Changing a nanobody against a DUF2508 domain-containing protein

The target is a DUF2508 domain-containing protein from Lactobacillaceae: MFGRNKKKLRKEYDEELLYLIDQAKKNWDHARQTEQAVYEVDEELVAETQLAKAKYQFLYQEAKLRNVRGHIQSSVIDH

The starting nanobody, numbered sequentially along its chain, is: DVQLVESGGGLVQPGGSLRLSCAASGFTSRIIYLGWFRQAPGKEREFIGAIAISLGYAFYAVSVKGRFTISRDNSKNTLYLQMNSLRPEDTAVYYCAAEARLSDTGLLKLYWGQGTLVTVSS

The predicted pose of the binder on its target:
């Protein structure tokens, strides 16, 4: 049901945020490993890495602003 | 089959505004992010901003924050980029991009439109 409810309940939103943080961290780690493994970094890989980094940085800052606790693993939160 | 089709590009004066559209179709995979990149002549593709679909929030590169706004029409699966206070350095080919999780592998794949040219010149 597209467009029916754009805002989630606070709890469901925080759970989705934590899930997306975990996925974004894995995505960014994978992109960096790929960059280290290739002889030459092409435009597509640059774009993939930019998006991965931007996603993670946005999600991390959103979690900090919302003071999300409980289920955040220390490995997800960058120190 | 997956398609992203951009429209709305053109010539605009410095300080002007343009609204780009991106129609997304053929996605059988879960789209996680919809967003915009741009590529100026002789430069690498640059991230502009995206919406995290499940959260409904947009985020932006520093270079465009406050000037560009991303929105989505859920009923039409259309992404918009409103560009205000345009500058000559905003001249570029603008690409719609979608990141989706492939249902068969679980891997993420980034899909691209063909681009729409925006020229900011007096």
């Amino acid at each position: 049901m597209f467009g029916r409810n754009k805002k989630k309940l606070r709890k469901e939103y925080d759970e989705e945020l934590l899930y997306l943080i975990d996925q974004a961290k894995k995505n960014w780690d994978h992109a960096r490993q790929t960059e280290q493994a290739v002889y030459e970094v092409d435009e597509e890989l640059v774009a993939e890495t930019q998006l991965a980094k931007a996603k993670y940085q946005f999600l991390y800052q959103e979690a900090k602003l919302r003071n999300v606790r409980g289920h955040i693993q220390s490995s997800v939160i960058d120190h | 089959d997956v398609q992203l089709v951009e429209s709305g590009g053109g010539l605009v004066q410095p300080g002007g505004s343009l609204r780009l559209s991106c129609a997304a179709s053929g996605f059988t995979s879960r789209i996680i992010y919809l967003g915009w990149f741009r590529q100026a002549p002789g430069k690498e593709r640059e991230f502009i901003g995206a919406i995290a679909i499940s959260l409904g929030y947009a985020f932006y590169a520093v270079s465009v924050k406050g000037r560009f706004t991303i929105s989505r029409d859920n009923s039409k699966n259309t992404l918009y980029l409103q560009m205000n206070s345009l500058r000559p350095e905003d001249t570029a080919v603008y690409y719609c991009a979608a990141e989706a999780r492939l249902s068969d592998t679980g891997l993420l794949k980034l899909y691209w439109g063909q681009g729409t040219l925006v020229t900011v010149s007096s």

All structures and effects on binding described here are computed predictions, not measurements.

Is the nanobody expected to keep, gain or lose binding with Y57L? It is likely to gain. In the binder's CDR2 loop, tyrosine lies against target Y13, F58 and E62, while leucine touches only F58 and E62. Losing a contact does not explain a gain, though the smaller side chain may fit more comfortably. This variant becomes the working design.

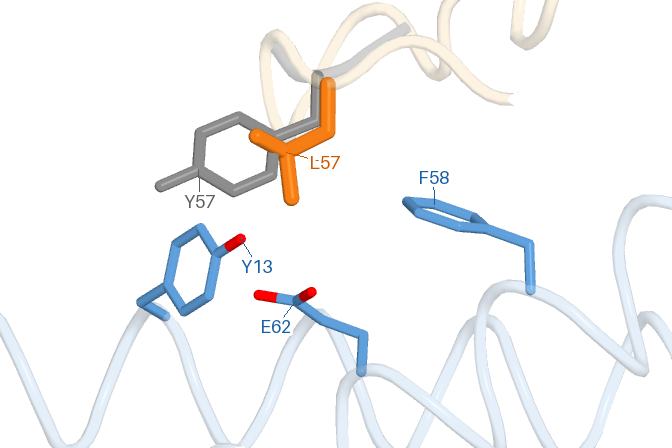
Y57L is shown with the old side chain in gray, the new one in orange, and target Y13, F58 and E62 in blue. The close-ups each come from a single predicted structure, whose polar contacts are dashed; only those that persist from model to model count as bonds in the text.

How does L55K affect the predicted favourability of binding? It goes down sharply. Binder L55, also in CDR2, rests against target Y13 and L20, and with lysine there the nanobody cannot be placed reliably on the target. The likely cause is the cost of burying a charge against a hydrophobic patch. Leucine stays.

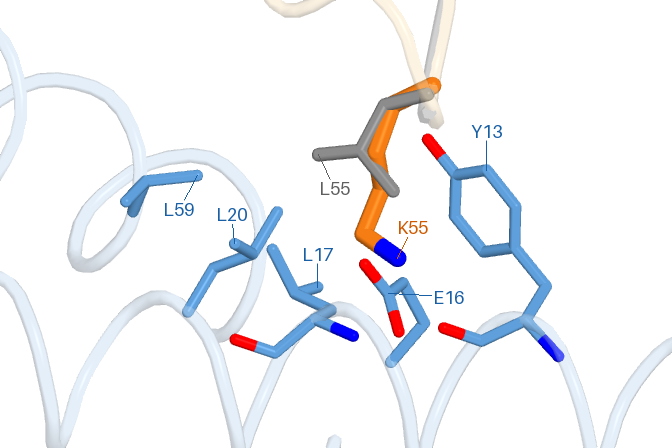
The L55K variant is laid onto the earlier design's pose, beside target Y13, E16, L17, L20 and L59.

Up, down or flat: where does S54I send predicted binding? Down. This CDR2 serine makes a hydrogen bond to target E16. Isoleucine still touches E16 but has no hydroxyl to offer it, which probably accounts for the loss. Binder L57 and L110 also part from target E62 and E48, respectively, although binder L55 reaches target F58. Serine is kept.

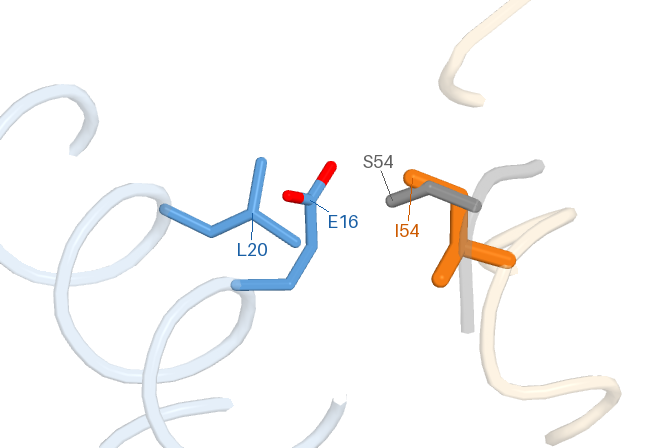
S54I is shown with target E16 and L20.

Should we expect E99I to keep, gain or lose binding? It is likely to lose a great deal. In CDR3, binder E99 touches target L51 and forms a salt bridge with target K55. Isoleucine cannot pair with a charge, and the variant has no dependable bound arrangement, suggesting that the salt bridge anchors the interface. The change is dropped.

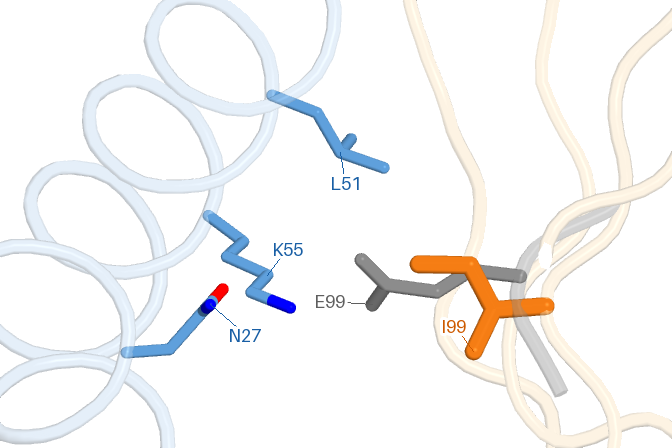
The E99I variant is laid onto the earlier design's pose, beside target N27, L51 and K55.

What does L55M do to the computed favourability of binding? It lowers it. Methionine keeps leucine's contacts with target Y13 and L20 and extends to E16 and L17. The wider reach brings no benefit, perhaps because a flexible, unbranched chain fits this patch less well than leucine. The working design is unchanged.

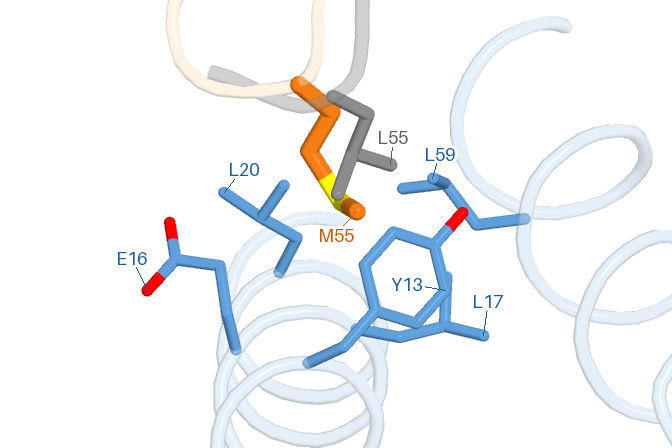
L55M is shown among target Y13, E16, L17, L20 and L59.

Is modelled binding up, down or flat with F59Y? Down. Either ring at this CDR2 position lies across target A54, K55 and F58, but with tyrosine, binder F47 in the framework no longer packs against target Q50. The added hydroxyl may be awkward to accommodate in a site suited to a plain nonpolar ring. Phenylalanine stays.

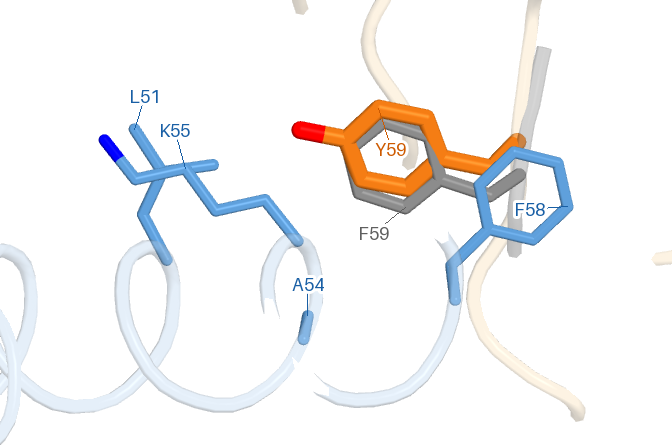
F59Y is shown with target L51, A54, K55 and F58.

Is F59D predicted to keep, gain or lose binding? It is likely to lose heavily. Aspartate touches target F58 but gives up the ring's contacts with A54 and K55. Packing also lapses between binder F47 and target Q50, and between binder E99 and target L51. A short, charged group is presumably a poor cover for this surface, and the change is discarded.

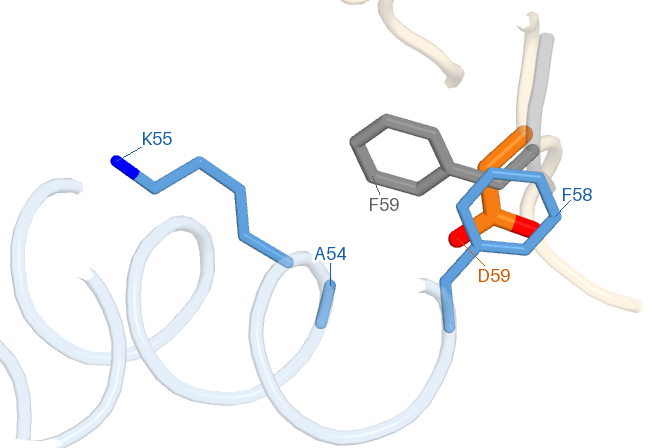
F59D is shown with target A54, K55 and F58.

How does the predicted favourability of binding respond to Y33Q? It falls. Glutamine at this CDR1 position touches target K55, as tyrosine does, but the salt bridge from binder E99 to that lysine disappears. The ring may help hold the lysine in place. Binder S54 and L57 also lose packing against target E16 and E62, while binder F59 gains target L51. Tyrosine is retained.

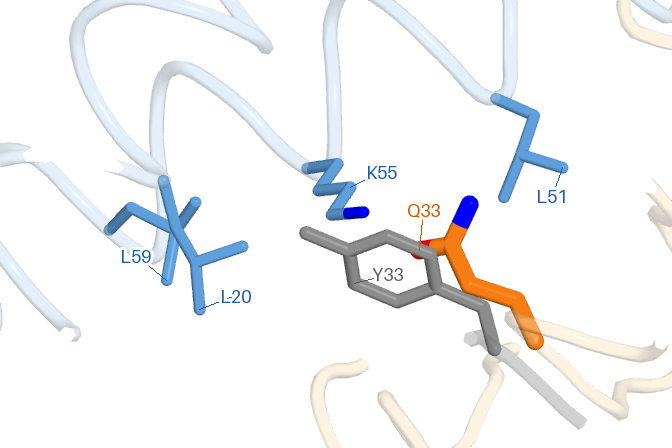
Y33Q is shown with target L20, L51, K55 and L59.

Up, down or flat: what is the binding prediction for A52V? Up. Alanine at this CDR2 position has no consistent contact with the target, whereas valine reaches target F58. Its extra methyl groups probably fill a small hydrophobic gap beside the ring. A52V joins Y57L in the working design.

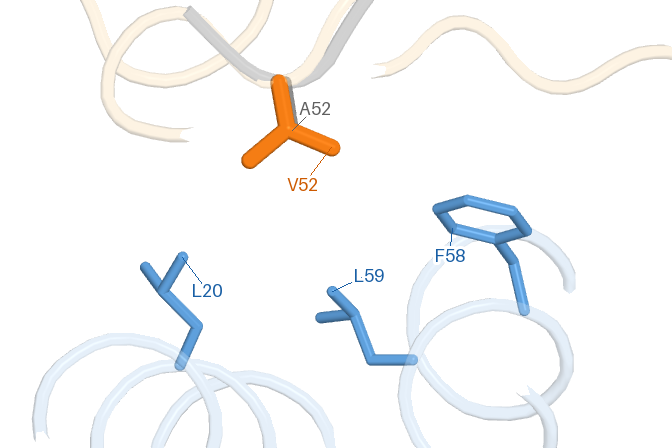
A52V is shown with target L20, F58 and L59.

Would Y33W be expected to keep, gain or lose binding? A large loss is likely. Tryptophan retains tyrosine's contact with target K55, and both it and binder F37 pick up target L51. However, binder V52, E99 and F47 lose their packing against target F58, L51 and Q50, respectively. The larger ring seems to make room at its neighbours' expense, so Y33 remains in the binder.

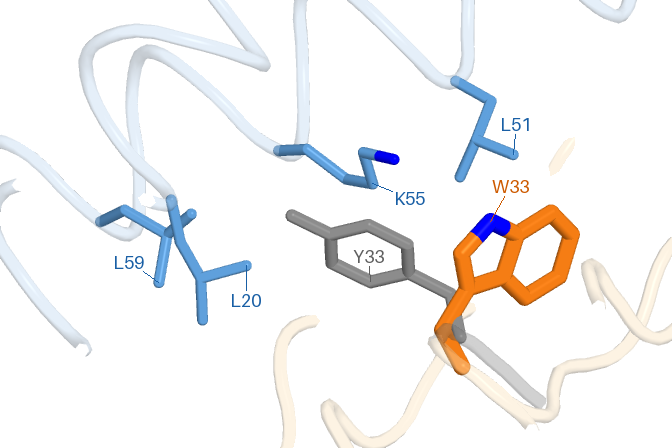
Y33W is shown with target L20, L51, K55 and L59.

How is the modelled favourability of binding affected by F59S? It drops steeply. Like aspartate, serine keeps target F58 and loses A54 and K55. Binder F47, E99 and L110 also shed contacts, though binder F37 gains target L51. Since serine is uncharged, this step suggests that removing the ring is damaging in itself. The change is not kept.

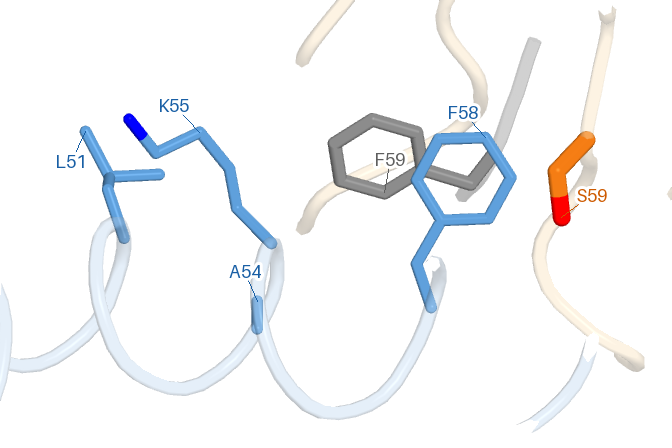
F59S is shown with target L51, A54, K55 and F58.

Does L55W leave predicted binding up, down or flat? Far down. Leucine in the working design touches target Y13, E16, L17 and L20, and tryptophan adds F58 and L59. Meanwhile, binder F47, S54 and L57 lose packing against target Q50, E16 and E62, respectively. The bulky ring probably disturbs a fit that leucine already achieves, and leucine stays.

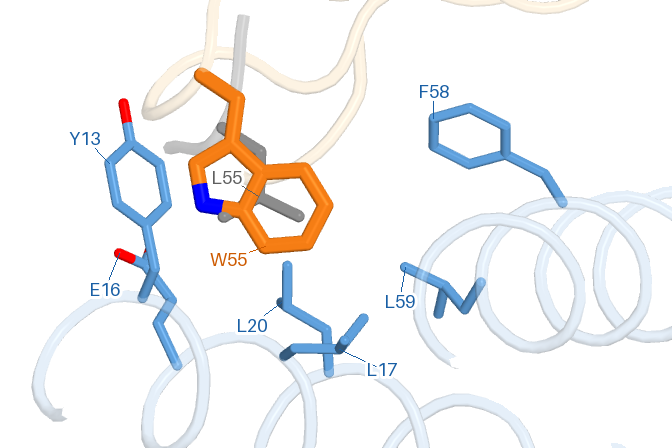
L55W is shown among target Y13, E16, L17, L20, F58 and L59.

Is L108I expected to keep, gain or lose binding? It is likely to keep about the same strength. This CDR3 leucine touches target N27, while isoleucine finds no lasting partner. That contact between a nonpolar side chain and a polar one appears to contribute little. With no clear gain, the working design keeps leucine.

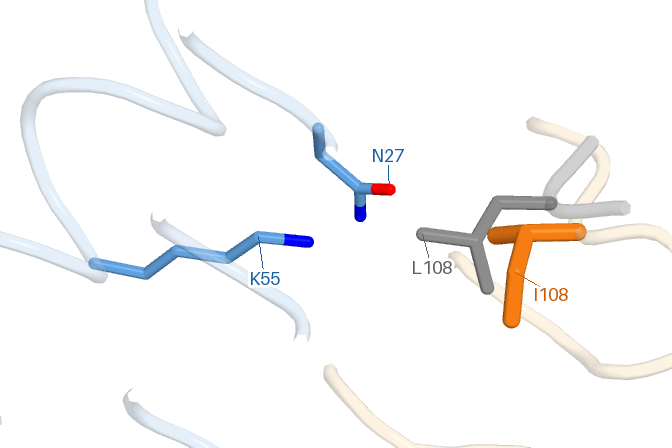
L108I is shown with target N27 and K55.

What happens to the computed favourability of binding with R101G? It is essentially unaffected. The CDR3 arginine only grazes target Y19 and Q23 in the working design, and glycine makes no regular contact. Elsewhere, binder L108 and W112 gain packing against target Q23 and E44, and binder L55 leaves target L17. The arginine looks dispensable, but the change is not carried forward.

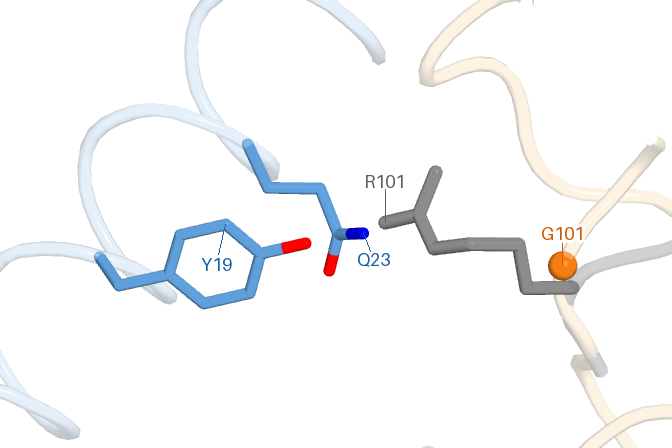
R101G is shown with target Y19 and Q23.

Up, down or flat: how does F59W move modelled binding? Down. Tryptophan covers target A54, K55 and F58 just as phenylalanine does. However, binder V52 separates from target F58, and framework W112 of the binder loses a hydrogen bond to target E44. The extra bulk may shift how the nanobody sits. Phenylalanine is retained.

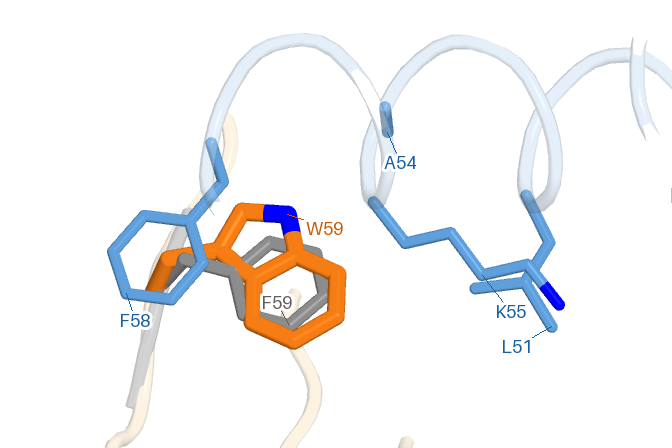
F59W is shown with target L51, A54, K55 and F58.

With V52 now in the binder, is E99I predicted to keep, gain or lose binding? It is again likely to lose a great deal. Without the glutamate that meets target L51 and pairs with target K55, no trustworthy complex emerges. The valine's added packing apparently cannot make up for the salt bridge. Glutamate stays.

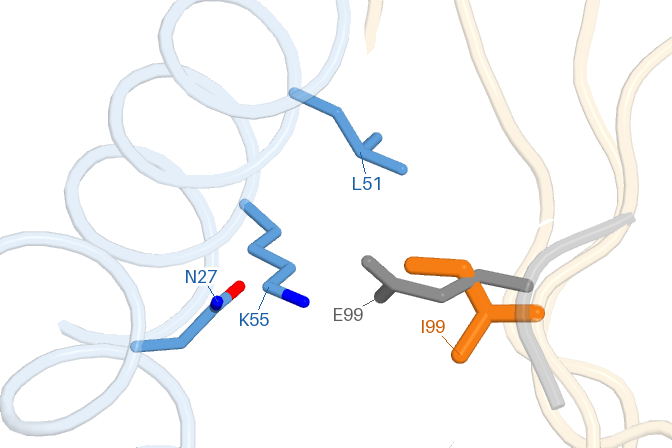
The E99I variant is laid onto the earlier design's pose, with target N27, L51 and K55 drawn.

How does the reversal L57Y affect the predicted favourability of binding? It goes down sharply. Tyrosine keeps target F58 and E62 and regains Y13, while binder L55 loses target L17. The direction agrees with the first step, but the difference is larger, possibly because the ring is harder to accommodate with binder V52 also against target F58. Leucine is kept.

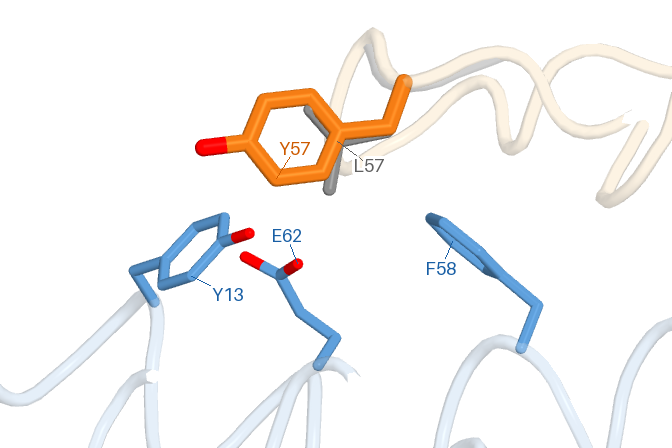
L57Y is shown with target Y13, F58 and E62.

Is computed binding up, down or flat with V52F? Far down. Valine touches only target F58, whereas phenylalanine also reaches L20, K55 and L59. The interface rearranges around it: binder Y33 and L110 meet target L51 as binder E99 leaves it, L110 parts from target A47, and binder W112 loses its hydrogen bond to target E44. The ring probably overfills the gap, so valine remains.

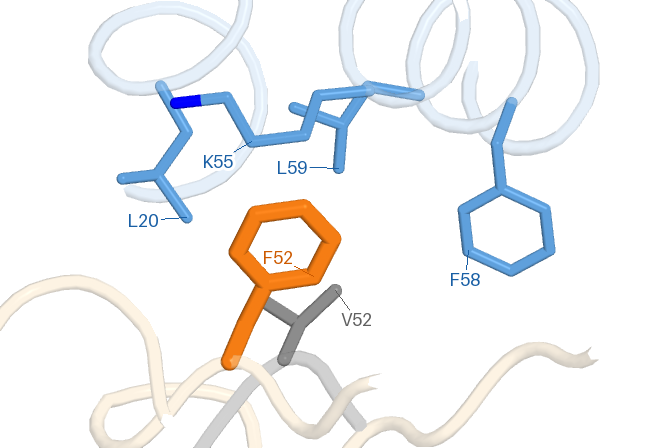
V52F is shown with target L20, K55, F58 and L59.

Should I32Q be expected to keep, gain or lose binding? It is likely to gain. In CDR1, isoleucine merely brushes target L20, while glutamine forms a hydrogen bond with target Q23. Binder L108 also comes to rest against that target glutamine. The benefit plausibly comes from trading a little-used hydrophobic group for an amide with a polar partner. The change is adopted.

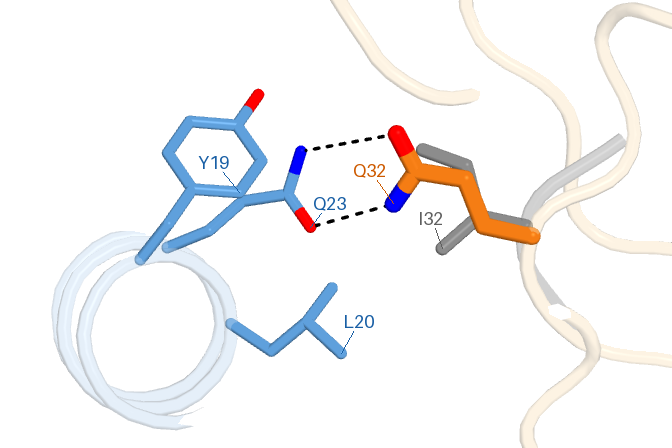
I32Q is shown with target Y19, L20 and Q23.

The best design carries I32Q, A52V and Y57L. Its interface is modelled with confidence, and it is predicted to bind far more favourably than the starting nanobody.

Its sequence is: DVQLVESGGGLVQPGGSLRLSCAASGFTSRIQYLGWFRQAPGKEREFIGAIVISLGLAFYAVSVKGRFTISRDNSKNTLYLQMNSLRPEDTAVYYCAAEARLSDTGLLKLYWGQGTLVTVSS

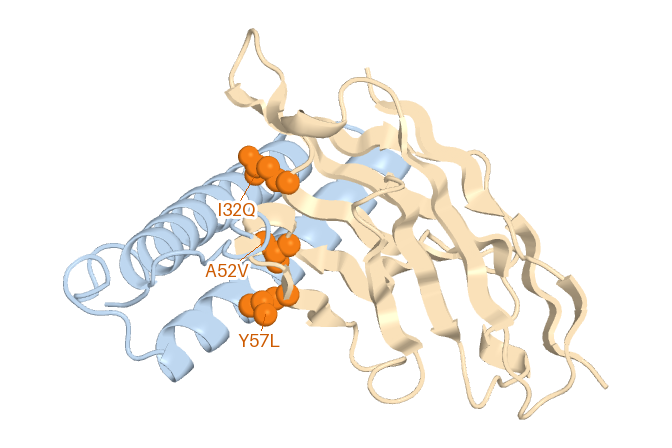
The whole final complex is shown with the target in pale blue, the binder in pale orange, and the side chains that differ from the start as orange spheres.

Against this helical target surface, the predictions favour closely sized hydrophobic side chains in CDR2. They prefer binder L55 against target Y13 and L20, binder V52 and L57 around target F58, and binder F59 across target A54, K55 and F58.

Around that core, they favour polar groups with definite partners: binder E99 for the salt bridge to target K55, binder S54 for a hydrogen bond to target E16, and binder Q32 for one to target Q23. Tyrosine is preferred at binder position 33, beside the target's lysine. Binder framework residues F37, Q39, R45, F47 and W112, with L110 in CDR3, meet the target stretch from E43 to A54, though no step tests them. Binder positions 101 and 108 tolerate the changes tried.

The predictions argue against putting lysine at binder position 55, removing the ring at 59, or replacing the polar groups at 54 and 99 with hydrophobic ones. They also disfavour extra bulk at binder positions 33, 52, 55, 57 and 59, where a side chain larger than the preferred one often touches more of the target while its neighbours lose contacts of their own.